# Shaping an antibody Fv around a YhbY family RNA-binding protein

This site poses two chemical problems at once. An alanine-rich helix offers a shallow, greasy surface with few polar handles, while a neighboring acidic loop needs partners for its charges and exposed backbone. The target is a YhbY family RNA-binding protein from a Myxococcales bacterium, possibly a single domain of it.

Target sequence: MAPSTKDLAGFQRRHLRKLAHSRKPIVFVGDAGVSDAVVAALDAALADHELVKVKLPGAEGKKALAAELAKRSSANLCGLVGHMAILFRPDPDESQIDLPTREN

Starting Fv: VH: QVQLVQSGAEVKKPGASVKVSCKASGYNFLANFLHWVRQAPGQGLEWMGETLVALGTTTYNEKFKGKATMTRDTSTSTAYMELSSLRSEDTAVYYCTIGLTDEYDVRYWGQGTLVTVSS VL: DIVMTQTPLSLSVTPGQPASISCRSSQSSVNGGVIIRIEWYLQKPGQSPKLLIYKNSRRASGVPDRFSGSGSGTDFTLKISRVEAEDVGVYYCFQYSDDVSTFGQGTKLEIK

Structure prediction before any mutation:
Amino acid sequence: MAPSTKDLAGFQRRHLRKLAHSRKPIVFVGDAGVSDAVVAALDAALADHELVKVKLPGAEGKKALAAELAKRSSANLCGLVGHMAILFRPDPDESQIDLPTREN
Amino acid sequence: QVQLVQSGAEVKKPGASVKVSCKASGYNFLANFLHWVRQAPGQGLEWMGETLVALGTTTYNEKFKGKATMTRDTSTSTAYMELSSLRSEDTAVYYCTIGLTDEYDVRYWGQGTLVTVSS
Amino acid sequence: DIVMTQTPLSLSVTPGQPASISCRSSQSSVNGGVIIRIEWYLQKPGQSPKLLIYKNSRRASGVPDRFSGSGSGTDFTLKISRVEAEDVGVYYCFQYSDDVSTFGQGTKLEIK
Repeated sequence: MAPSTKDLAGFQRRHLRKLAHSRKPIVFVGDAGVSDAVVAALDAALADHELVKVKLPGAEGKKALAAELAKRSSANLCGLVGHMAILFRPDPDESQIDLPTREN
Repeated sequence: QVQLVQSGAEVKKPGASVKVSCKASGYNFLANFLHWVRQAPGQGLEWMGETLVALGTTTYNEKFKGKATMTRDTSTSTAYMELSSLRSEDTAVYYCTIGLTDEYDVRYWGQGTLVTVSS
Repeated sequence: DIVMTQTPLSLSVTPGQPASISCRSSQSSVNGGVIIRIEWYLQKPGQSPKLLIYKNSRRASGVPDRFSGSGSGTDFTLKISRVEAEDVGVYYCFQYSDDVSTFGQGTKLEIK
């Protein structure tokens, strides 16, 4: 069974969205949608960075594209801000990103 | 089995450009980042940047923006690094290197390409 | 960018004795929350660099157990419990905690 993606609490998603604010998107979804090349790129990016911002082509269907990205990369969708999907997939053994354990 | 084979040594004059190739084999070229690292004679290692191979997206060390251009050709599984407006300070060995997304405990390096810039 | 500072820059060790190399980062995290994670490399004379340690403390494939990595925050250490002749070369720490990666300046290890 592939490593499971835990559900994140709302305050954890807020933390991750804040952390992602200054990040540059390195994965772009084009007219072909969530292609195999996009998924390969996203998988590599998540393996290296754990938290990745993906630029979507526009407003139309962006929620469906974001959900498809999360599903195919086994990542948590932390948010959809403008035309950016924020995805998180921590290293299963030793994450570089500490999640808050309680709401402050 | 995983191999990165780089193009041969180059001797260039100041002002010229050079394009170093890195032919990859033995793994899924599209599923990984590929990095470029330089080492000037007698000096340490210096990370230059990386390519997210599936999409060709690059991230550069700021020092090399405008100097280096990193590209790839997915049909030949080959990455390229081009240096423009060469100066004597660009004399170095240039390496390509990868870590596979599912192998944290191994890194693969090309053999290095010596670029010599002399008047 | 994160600056990685190695100490010492040069080390001369009697065979069989321990060695310790320090690497300090200019920041403990990037973007307010990404914890510094480092690798250690050995570059033997005339060779490409070889990974020794990943994720701060994990030995890479084929690396003898006399090599160990430790540290967190800004301070990281590579230890060799008993130095052997084949350990000669230059040791680098390397951080990859953000989209820009950096090497330390290197530590040359020699045998007395």

Every structure and binding outcome here comes from computational prediction, and none is measured. Numbering runs sequentially along each chain, rather than following an antibody scheme.

Initially, heavy-chain loops cover the target's I26 and its helix from A37 to D48, while light-chain loops meet target residues D91 to I97. Each step is compared with the working design, the best one up to that point.

## 1. Light-chain R58->K + D98->F

When R58->K + D98->F is modeled, the complex is stabilized. In CDR-L2, R58 only grazes target D93, whereas lysine forms a salt bridge with it. In CDR-L3, D98 hardly reaches target H49, but phenylalanine lies against target R23 and H49, with its backbone hydrogen-bonding to the histidine. Either the ion pair or the added burial could be responsible. Both mutations enter the working design.

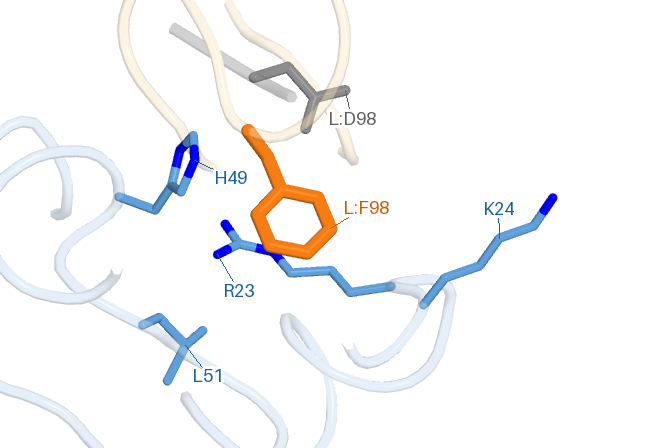
Light-chain D98->F, with the old side chain gray, the new one orange, and target R23, K24, H49 and L51 blue. Dashes in these pictures mark polar contacts in a single prediction; some don't hold up in repeat predictions, and the text doesn't count them.

## 2. Light-chain I36->L

I36->L is a predicted loss for binding. This CDR-L1 isoleucine only brushes target Q96, and leucine makes no lasting contact. Nearby, light-chain V34 loses target I97, suggesting that the β-branched residue helps position the loop. I36 stays.

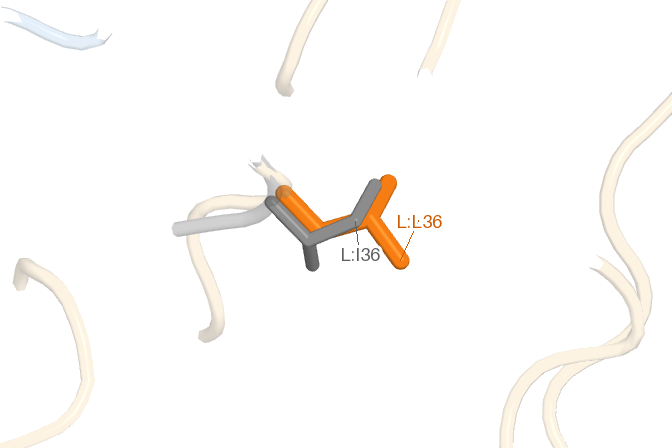
Light-chain I36->L, with no target residue near enough to draw.

## 3. Heavy-chain Y104->R + light-chain I35->T

The model suggests that Y104->R + I35->T leaves affinity higher than before. The CDR-H3 tyrosine skims target A47 and D91, while arginine hydrogen-bonds to the A47 backbone and pairs with target D48. A cation suits this acidic helix end.

In CDR-L1, threonine preserves the backbone hydrogen bonds to target Q96 and adds a side-chain bond to that residue's backbone, which isoleucine cannot make. Both mutations carry forward, with their separate contributions unknown.

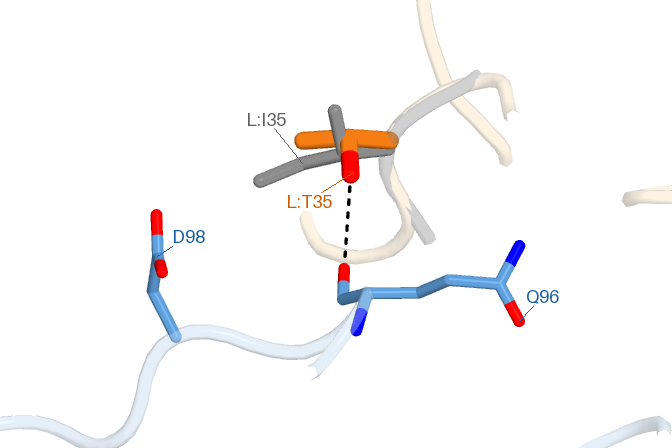
Light-chain I35->T beside target Q96 and D98.

## 4. Heavy-chain N32->V + T57->I

The N32->V + T57->I variant is a drop, predicted to bind worse. CDR-H1 position 32 remains marginal to target A44. In CDR-H2, isoleucine reaches target F28 but gives up threonine's packing and backbone hydrogen bond at target I26. Heavy-chain R104 also loses its bond to target A47. The missing hydrogen bonds plausibly outweigh the new greasy contact.

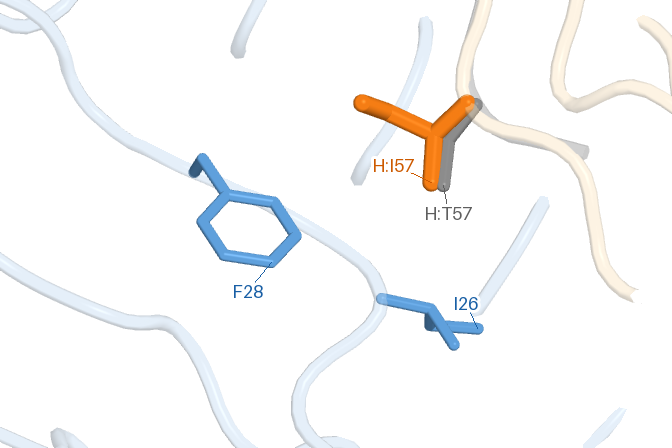
Heavy-chain T57->I with target I26 and F28.

## 5. Heavy-chain A54->F + R104->F

Modeling A54->F + R104->F strongly destabilizes the complex. A54 in CDR-H2 sits against target A37, A40 and A41, and R104 binds target A47 and D48. The variant has no reliable placement, so crowding at the helix and loss of the salt bridge are only candidate explanations. The pair is discarded.

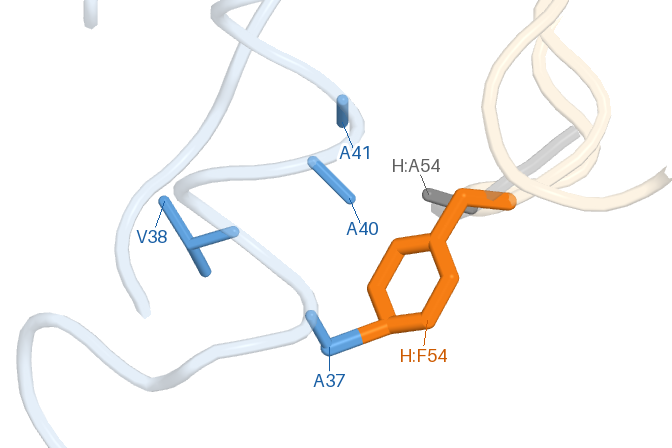
Heavy-chain A54->F near target A37, V38, A40 and A41.

## 6. Heavy-chain T101->F

T101->F is a large computed loss for binding. Both side chains at this CDR-H3 position contact target A47, so the ring gains no new partner, and heavy-chain F33 loses target I26. The extra bulk may shift how the heavy chain sits. Threonine remains.

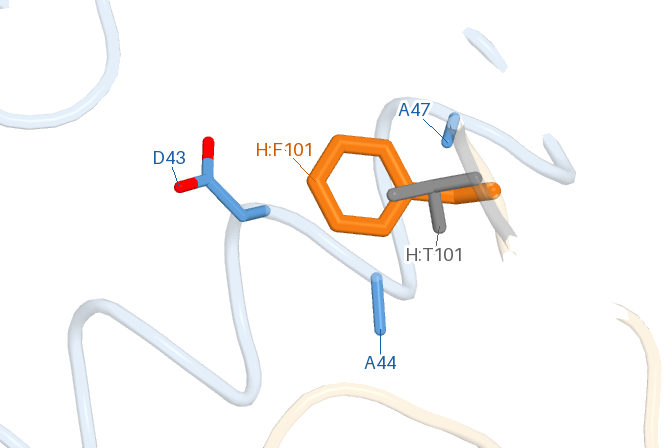
Heavy-chain T101->F beside target D43, A44 and A47.

## 7. Heavy-chain F33->W

F33->W leaves modeled affinity far lower than before. Tryptophan keeps this CDR-H1 residue's contacts with target I26, A44, A45 and D48, and even adds hydrogen bonds to D48 and the A44 backbone. The contacts do not explain the result, although the larger ring may fit with strain. F33 stays.

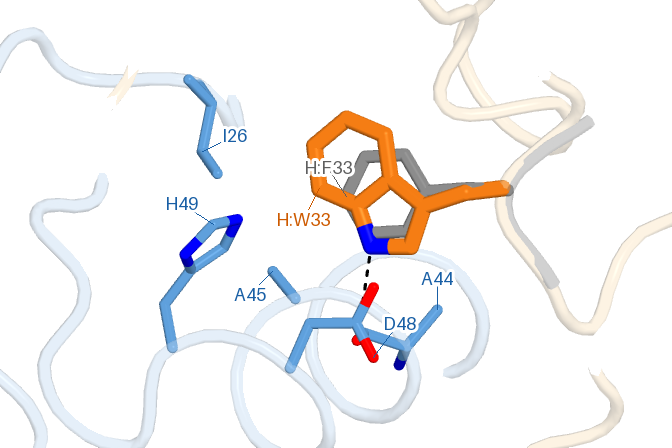
Heavy-chain F33->W among target I26, A44, A45, D48 and H49.

## 8. Heavy-chain F33->I + light-chain K58->V

F33->I + K58->V is a drop, with much weaker predicted binding. Isoleucine retains target A44 and D48 but misses I26 and A45. Valine loses lysine's contact with target D93, which is only faint in this comparison. Poorer filling at position 33 is a reasonable suspect, though the lost charge could also matter.

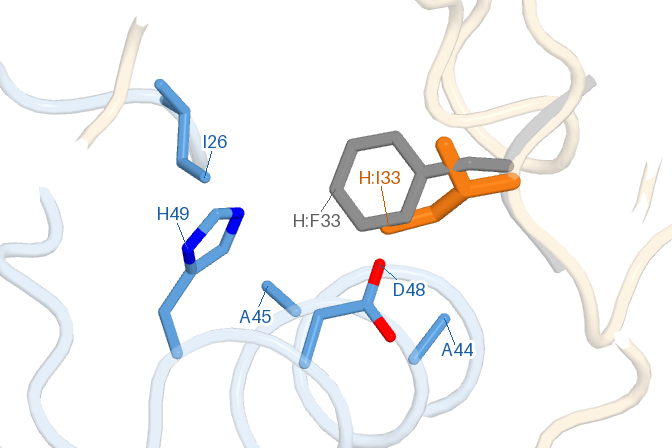
Heavy-chain F33->I with target I26, A44, A45, D48 and H49.

## 9. Heavy-chain N32->Y + L52->I

With N32->Y + L52->I, the modeled complex is greatly destabilized. N32 is peripheral to target A44, while L52 in CDR-H2 spans target I26 and A41. Earlier branching at 52 or added bulk at 32 could spoil the fit, but the predicted arrangement is too uncertain to tell. Neither is kept.

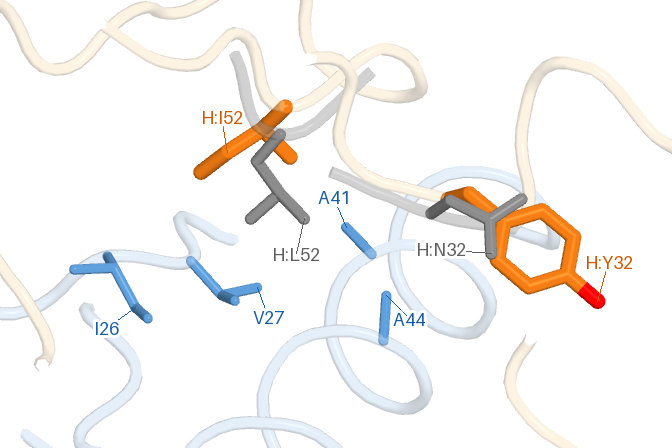
Heavy-chain L52->I and N32->Y near target I26, V27, A41 and A44.

## 10. Heavy-chain A54->L + T57->F

A54->L + T57->F is a major predicted loss and is set aside. It enlarges the alanine facing the target helix and removes the hydroxyl that bonds to the target I26 backbone. No dependable binding geometry emerges. The result echoes steps 4 and 5 without isolating either position.

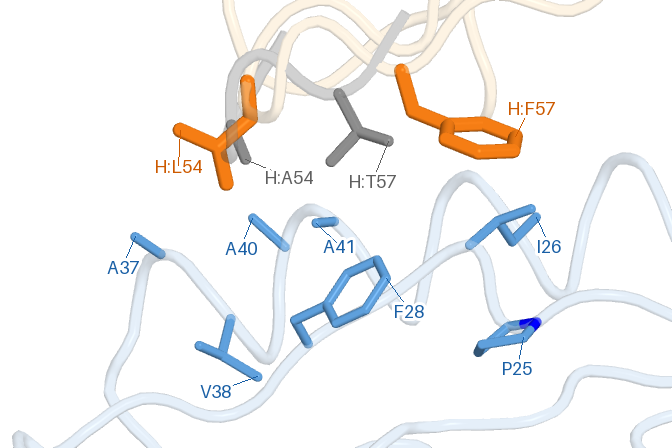
Heavy-chain A54->L and T57->F near target I26, F28, A37, A40 and A41.

## 11. Heavy-chain L52->N

The model puts affinity far lower with L52->N, and cannot settle on a docking arrangement. Leucine's partners, target I26 and A41, are nonpolar, so an amide there probably pays to shed water with little in return. This single mutation ties the effect to position 52, and leucine stays.

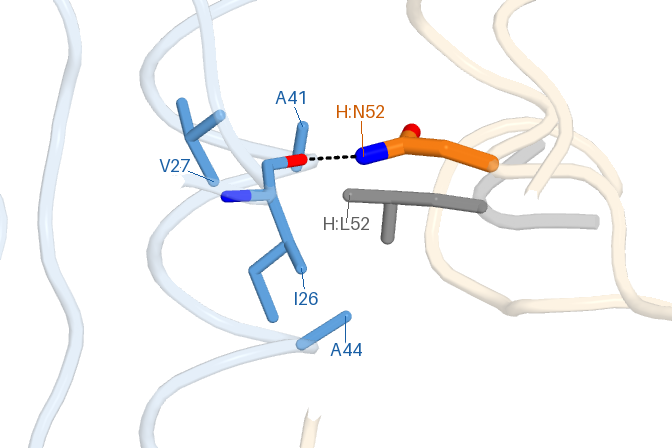
Heavy-chain L52->N beside target I26, V27, A41 and A44.

## 12. Heavy-chain L55->V

The L55->V variant is a keeper, predicted to bind better. Leucine in CDR-H2 touches target V27, A37, V38 and A41, while valine retains just A41. Contacts alone cannot account for the gain. Perhaps the shorter side chain lets the loop settle more comfortably. V55 joins the working design.

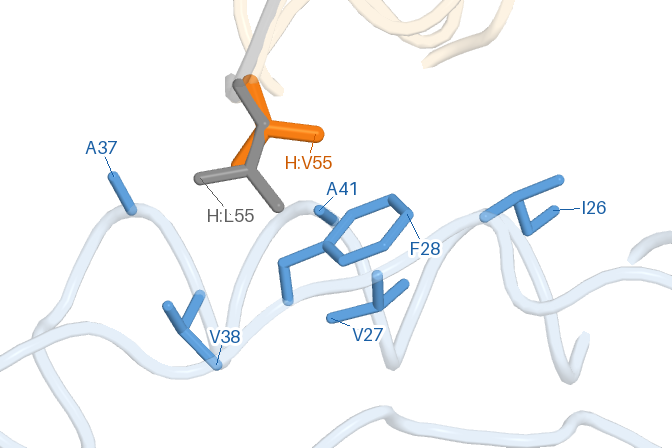
Heavy-chain L55->V with target I26, V27, F28, A37, V38 and A41.

## 13. Light-chain S57->K + S97->G

When S57->K + S97->G is modeled, the complex is sharply destabilized. Lysine in CDR-L2 gains only a glancing contact with target E94, and CDR-L3 position 97 stays marginal to target H49.

Elsewhere, light-chain Y96 loses target D48 and heavy-chain F33 loses target I26, despite new contacts that include a salt bridge from light-chain R37 to target E50. Glycine may loosen CDR-L3. Both serines remain.

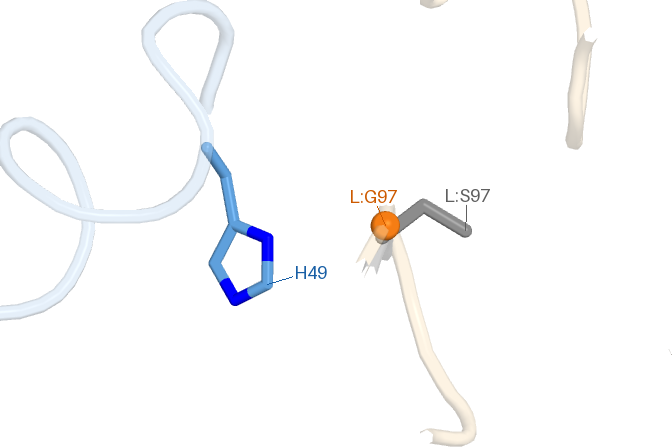
Light-chain S97->G beside target H49.

## 14. Heavy-chain N32->W + light-chain K55->Y

N32->W + K55->Y is a large loss for predicted binding. Tryptophan, like asparagine, scarcely meets target A44. In CDR-L2, tyrosine swaps salt bridges with target D91 and D93 for a hydrogen bond to D91 and contact with E94. Neutralizing a lysine beside this acidic cluster is a likely cost, though heavy-chain L52 also loses target I26. The pair is rejected.

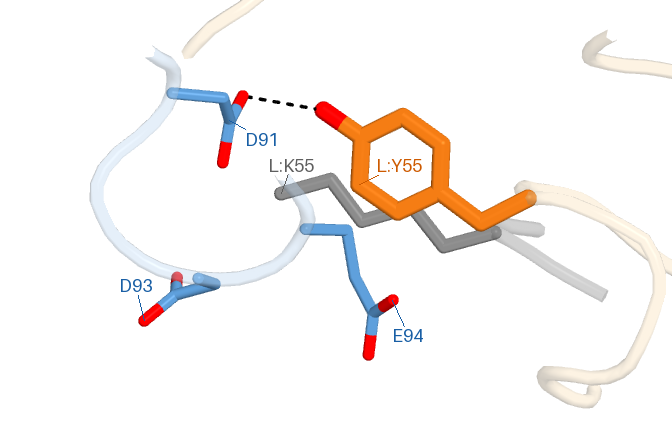
Light-chain K55->Y with target D91, D93 and E94.

## 15. Heavy-chain A54->G + T101->V

The model suggests that A54->G + T101->V leaves affinity about where it was. Glycine gives up alanine's close fit against target A40 and A41. Valine, similar in size to threonine, keeps target A47 and adds A44. Both may be tolerated, or their effects may cancel. The working design is unchanged.

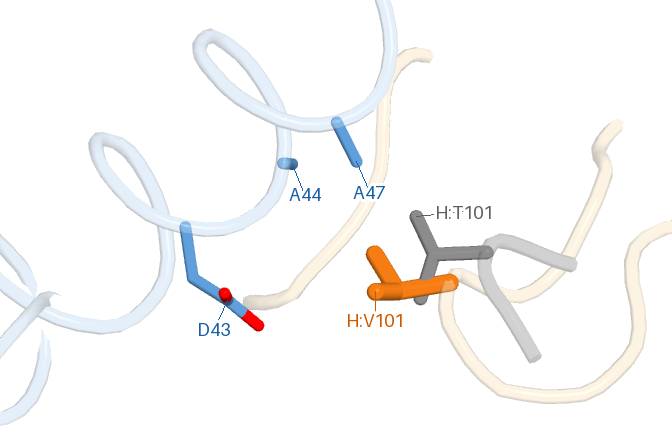
Heavy-chain T101->V near target D43, A44 and A47.

## 16. Heavy-chain L30->Y + light-chain T35->G

L30->Y + T35->G is a drop, computed to bind much worse. CDR-H1 position 30 only skims target A40 either way. Glycine keeps the backbone-to-backbone bond with target Q96 but loses the other hydrogen bonds and packing there. Salt bridges from light-chain R37 to target D91 and light-chain K55 to target D93 also vanish, suggesting that T35 helps organize this patch.

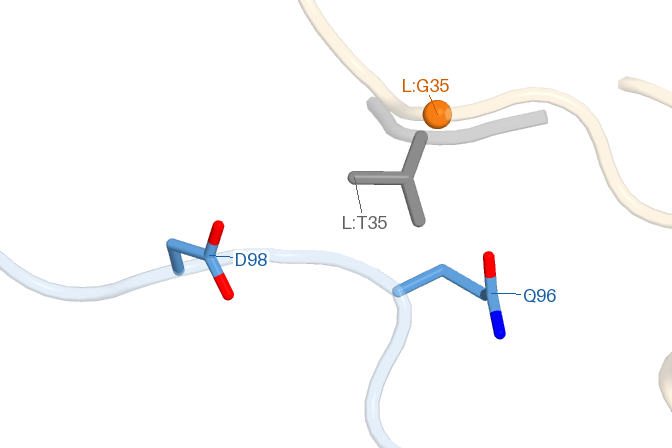
Light-chain T35->G beside target Q96 and D98.

## 17. Heavy-chain L30->R + light-chain G32->K

L30->R + G32->K strongly destabilizes the modeled complex. Neither cation finds an acid: arginine grazes target A37 and A40, and the CDR-L1 lysine, like glycine before it, grazes target L19. Some contacts appear elsewhere, but light-chain Y96 loses its hydrogen bonds to target D48 and H49. Unpaired charge or an altered loop shape could explain the loss. Neither mutation is retained.

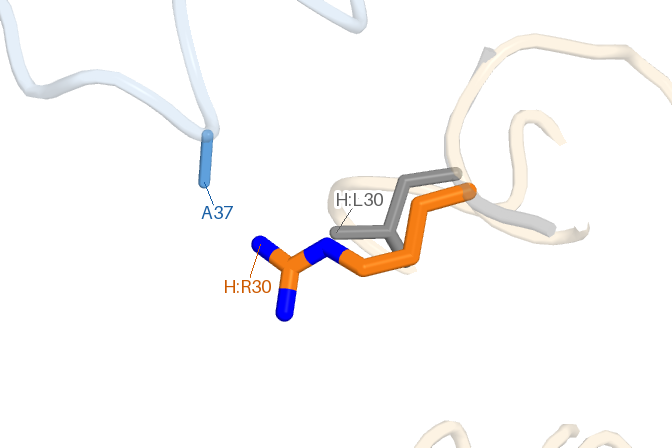
Heavy-chain L30->R near target A37.

## 18. Heavy-chain F33->L + L52->M

F33->L + L52->M is a steep predicted loss. Leucine contacts target A44 and D48 but misses the ring's reach to I26, A45 and H49. Methionine keeps target I26 and A41 and adds V27 and A45, apparently without compensating. Heavy-chain T57 loses its packing against target I26, and heavy-chain R104 its bond to target A47. The pair is dropped.

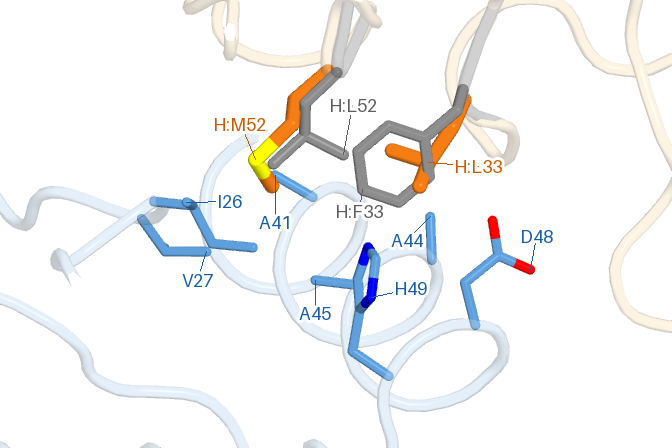
Heavy-chain L52->M and F33->L among target I26, V27, A41, A44, A45, D48 and H49.

## What the target wants

The best design combines heavy-chain L55->V + Y104->R with light-chain I35->T + R58->K + D98->F. It is predicted to bind far better than the start, with a confidently modeled interface.

Final Fv: VH: QVQLVQSGAEVKKPGASVKVSCKASGYNFLANFLHWVRQAPGQGLEWMGETLVAVGTTTYNEKFKGKATMTRDTSTSTAYMELSSLRSEDTAVYYCTIGLTDERDVRYWGQGTLVTVSS VL: DIVMTQTPLSLSVTPGQPASISCRSSQSSVNGGVTIRIEWYLQKPGQSPKLLIYKNSKRASGVPDRFSGSGSGTDFTLKISRVEAEDVGVYYCFQYSFDVSTFGQGTKLEIK

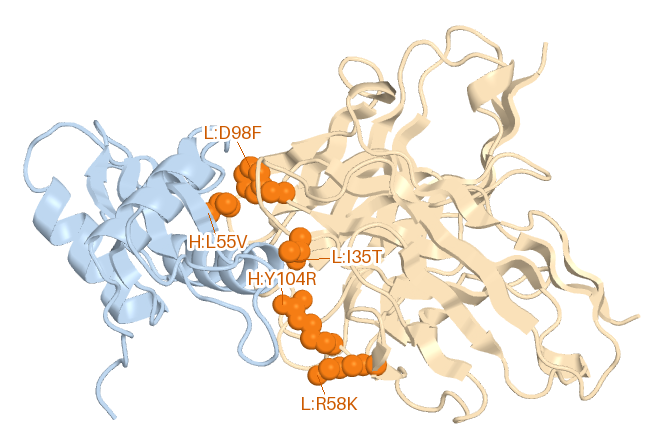
The final complex, with the target pale blue, the binder pale orange, and side chains that differ from the start as orange spheres.

Around target I26 and the helix, the predictions favor closely sized nonpolar heavy-chain residues: phenylalanine at 33, leucine at 52, valine at 55, and something small at 54 and 101. Heavy-chain T57 supplies a hydroxyl for the target I26 backbone.

On the polar surface, they favor cations with specific partners: heavy-chain R104 at target D48, and light-chain R37, K55 and K58 at target D91 and D93. Light-chain T35 holds target Q96, apparently supported by light-chain I36, while light-chain Y96 and F98 cover target H49 and its neighbors. Several of these preferences rest on paired mutations or on contacts alone.

The predictions disfavor extra bulk against the helix, a polar residue at heavy-chain 52, and, more tentatively, unpartnered charges or glycine at light-chain 35 and 97. Additional contacts alone are a poor guide to predicted affinity at this site.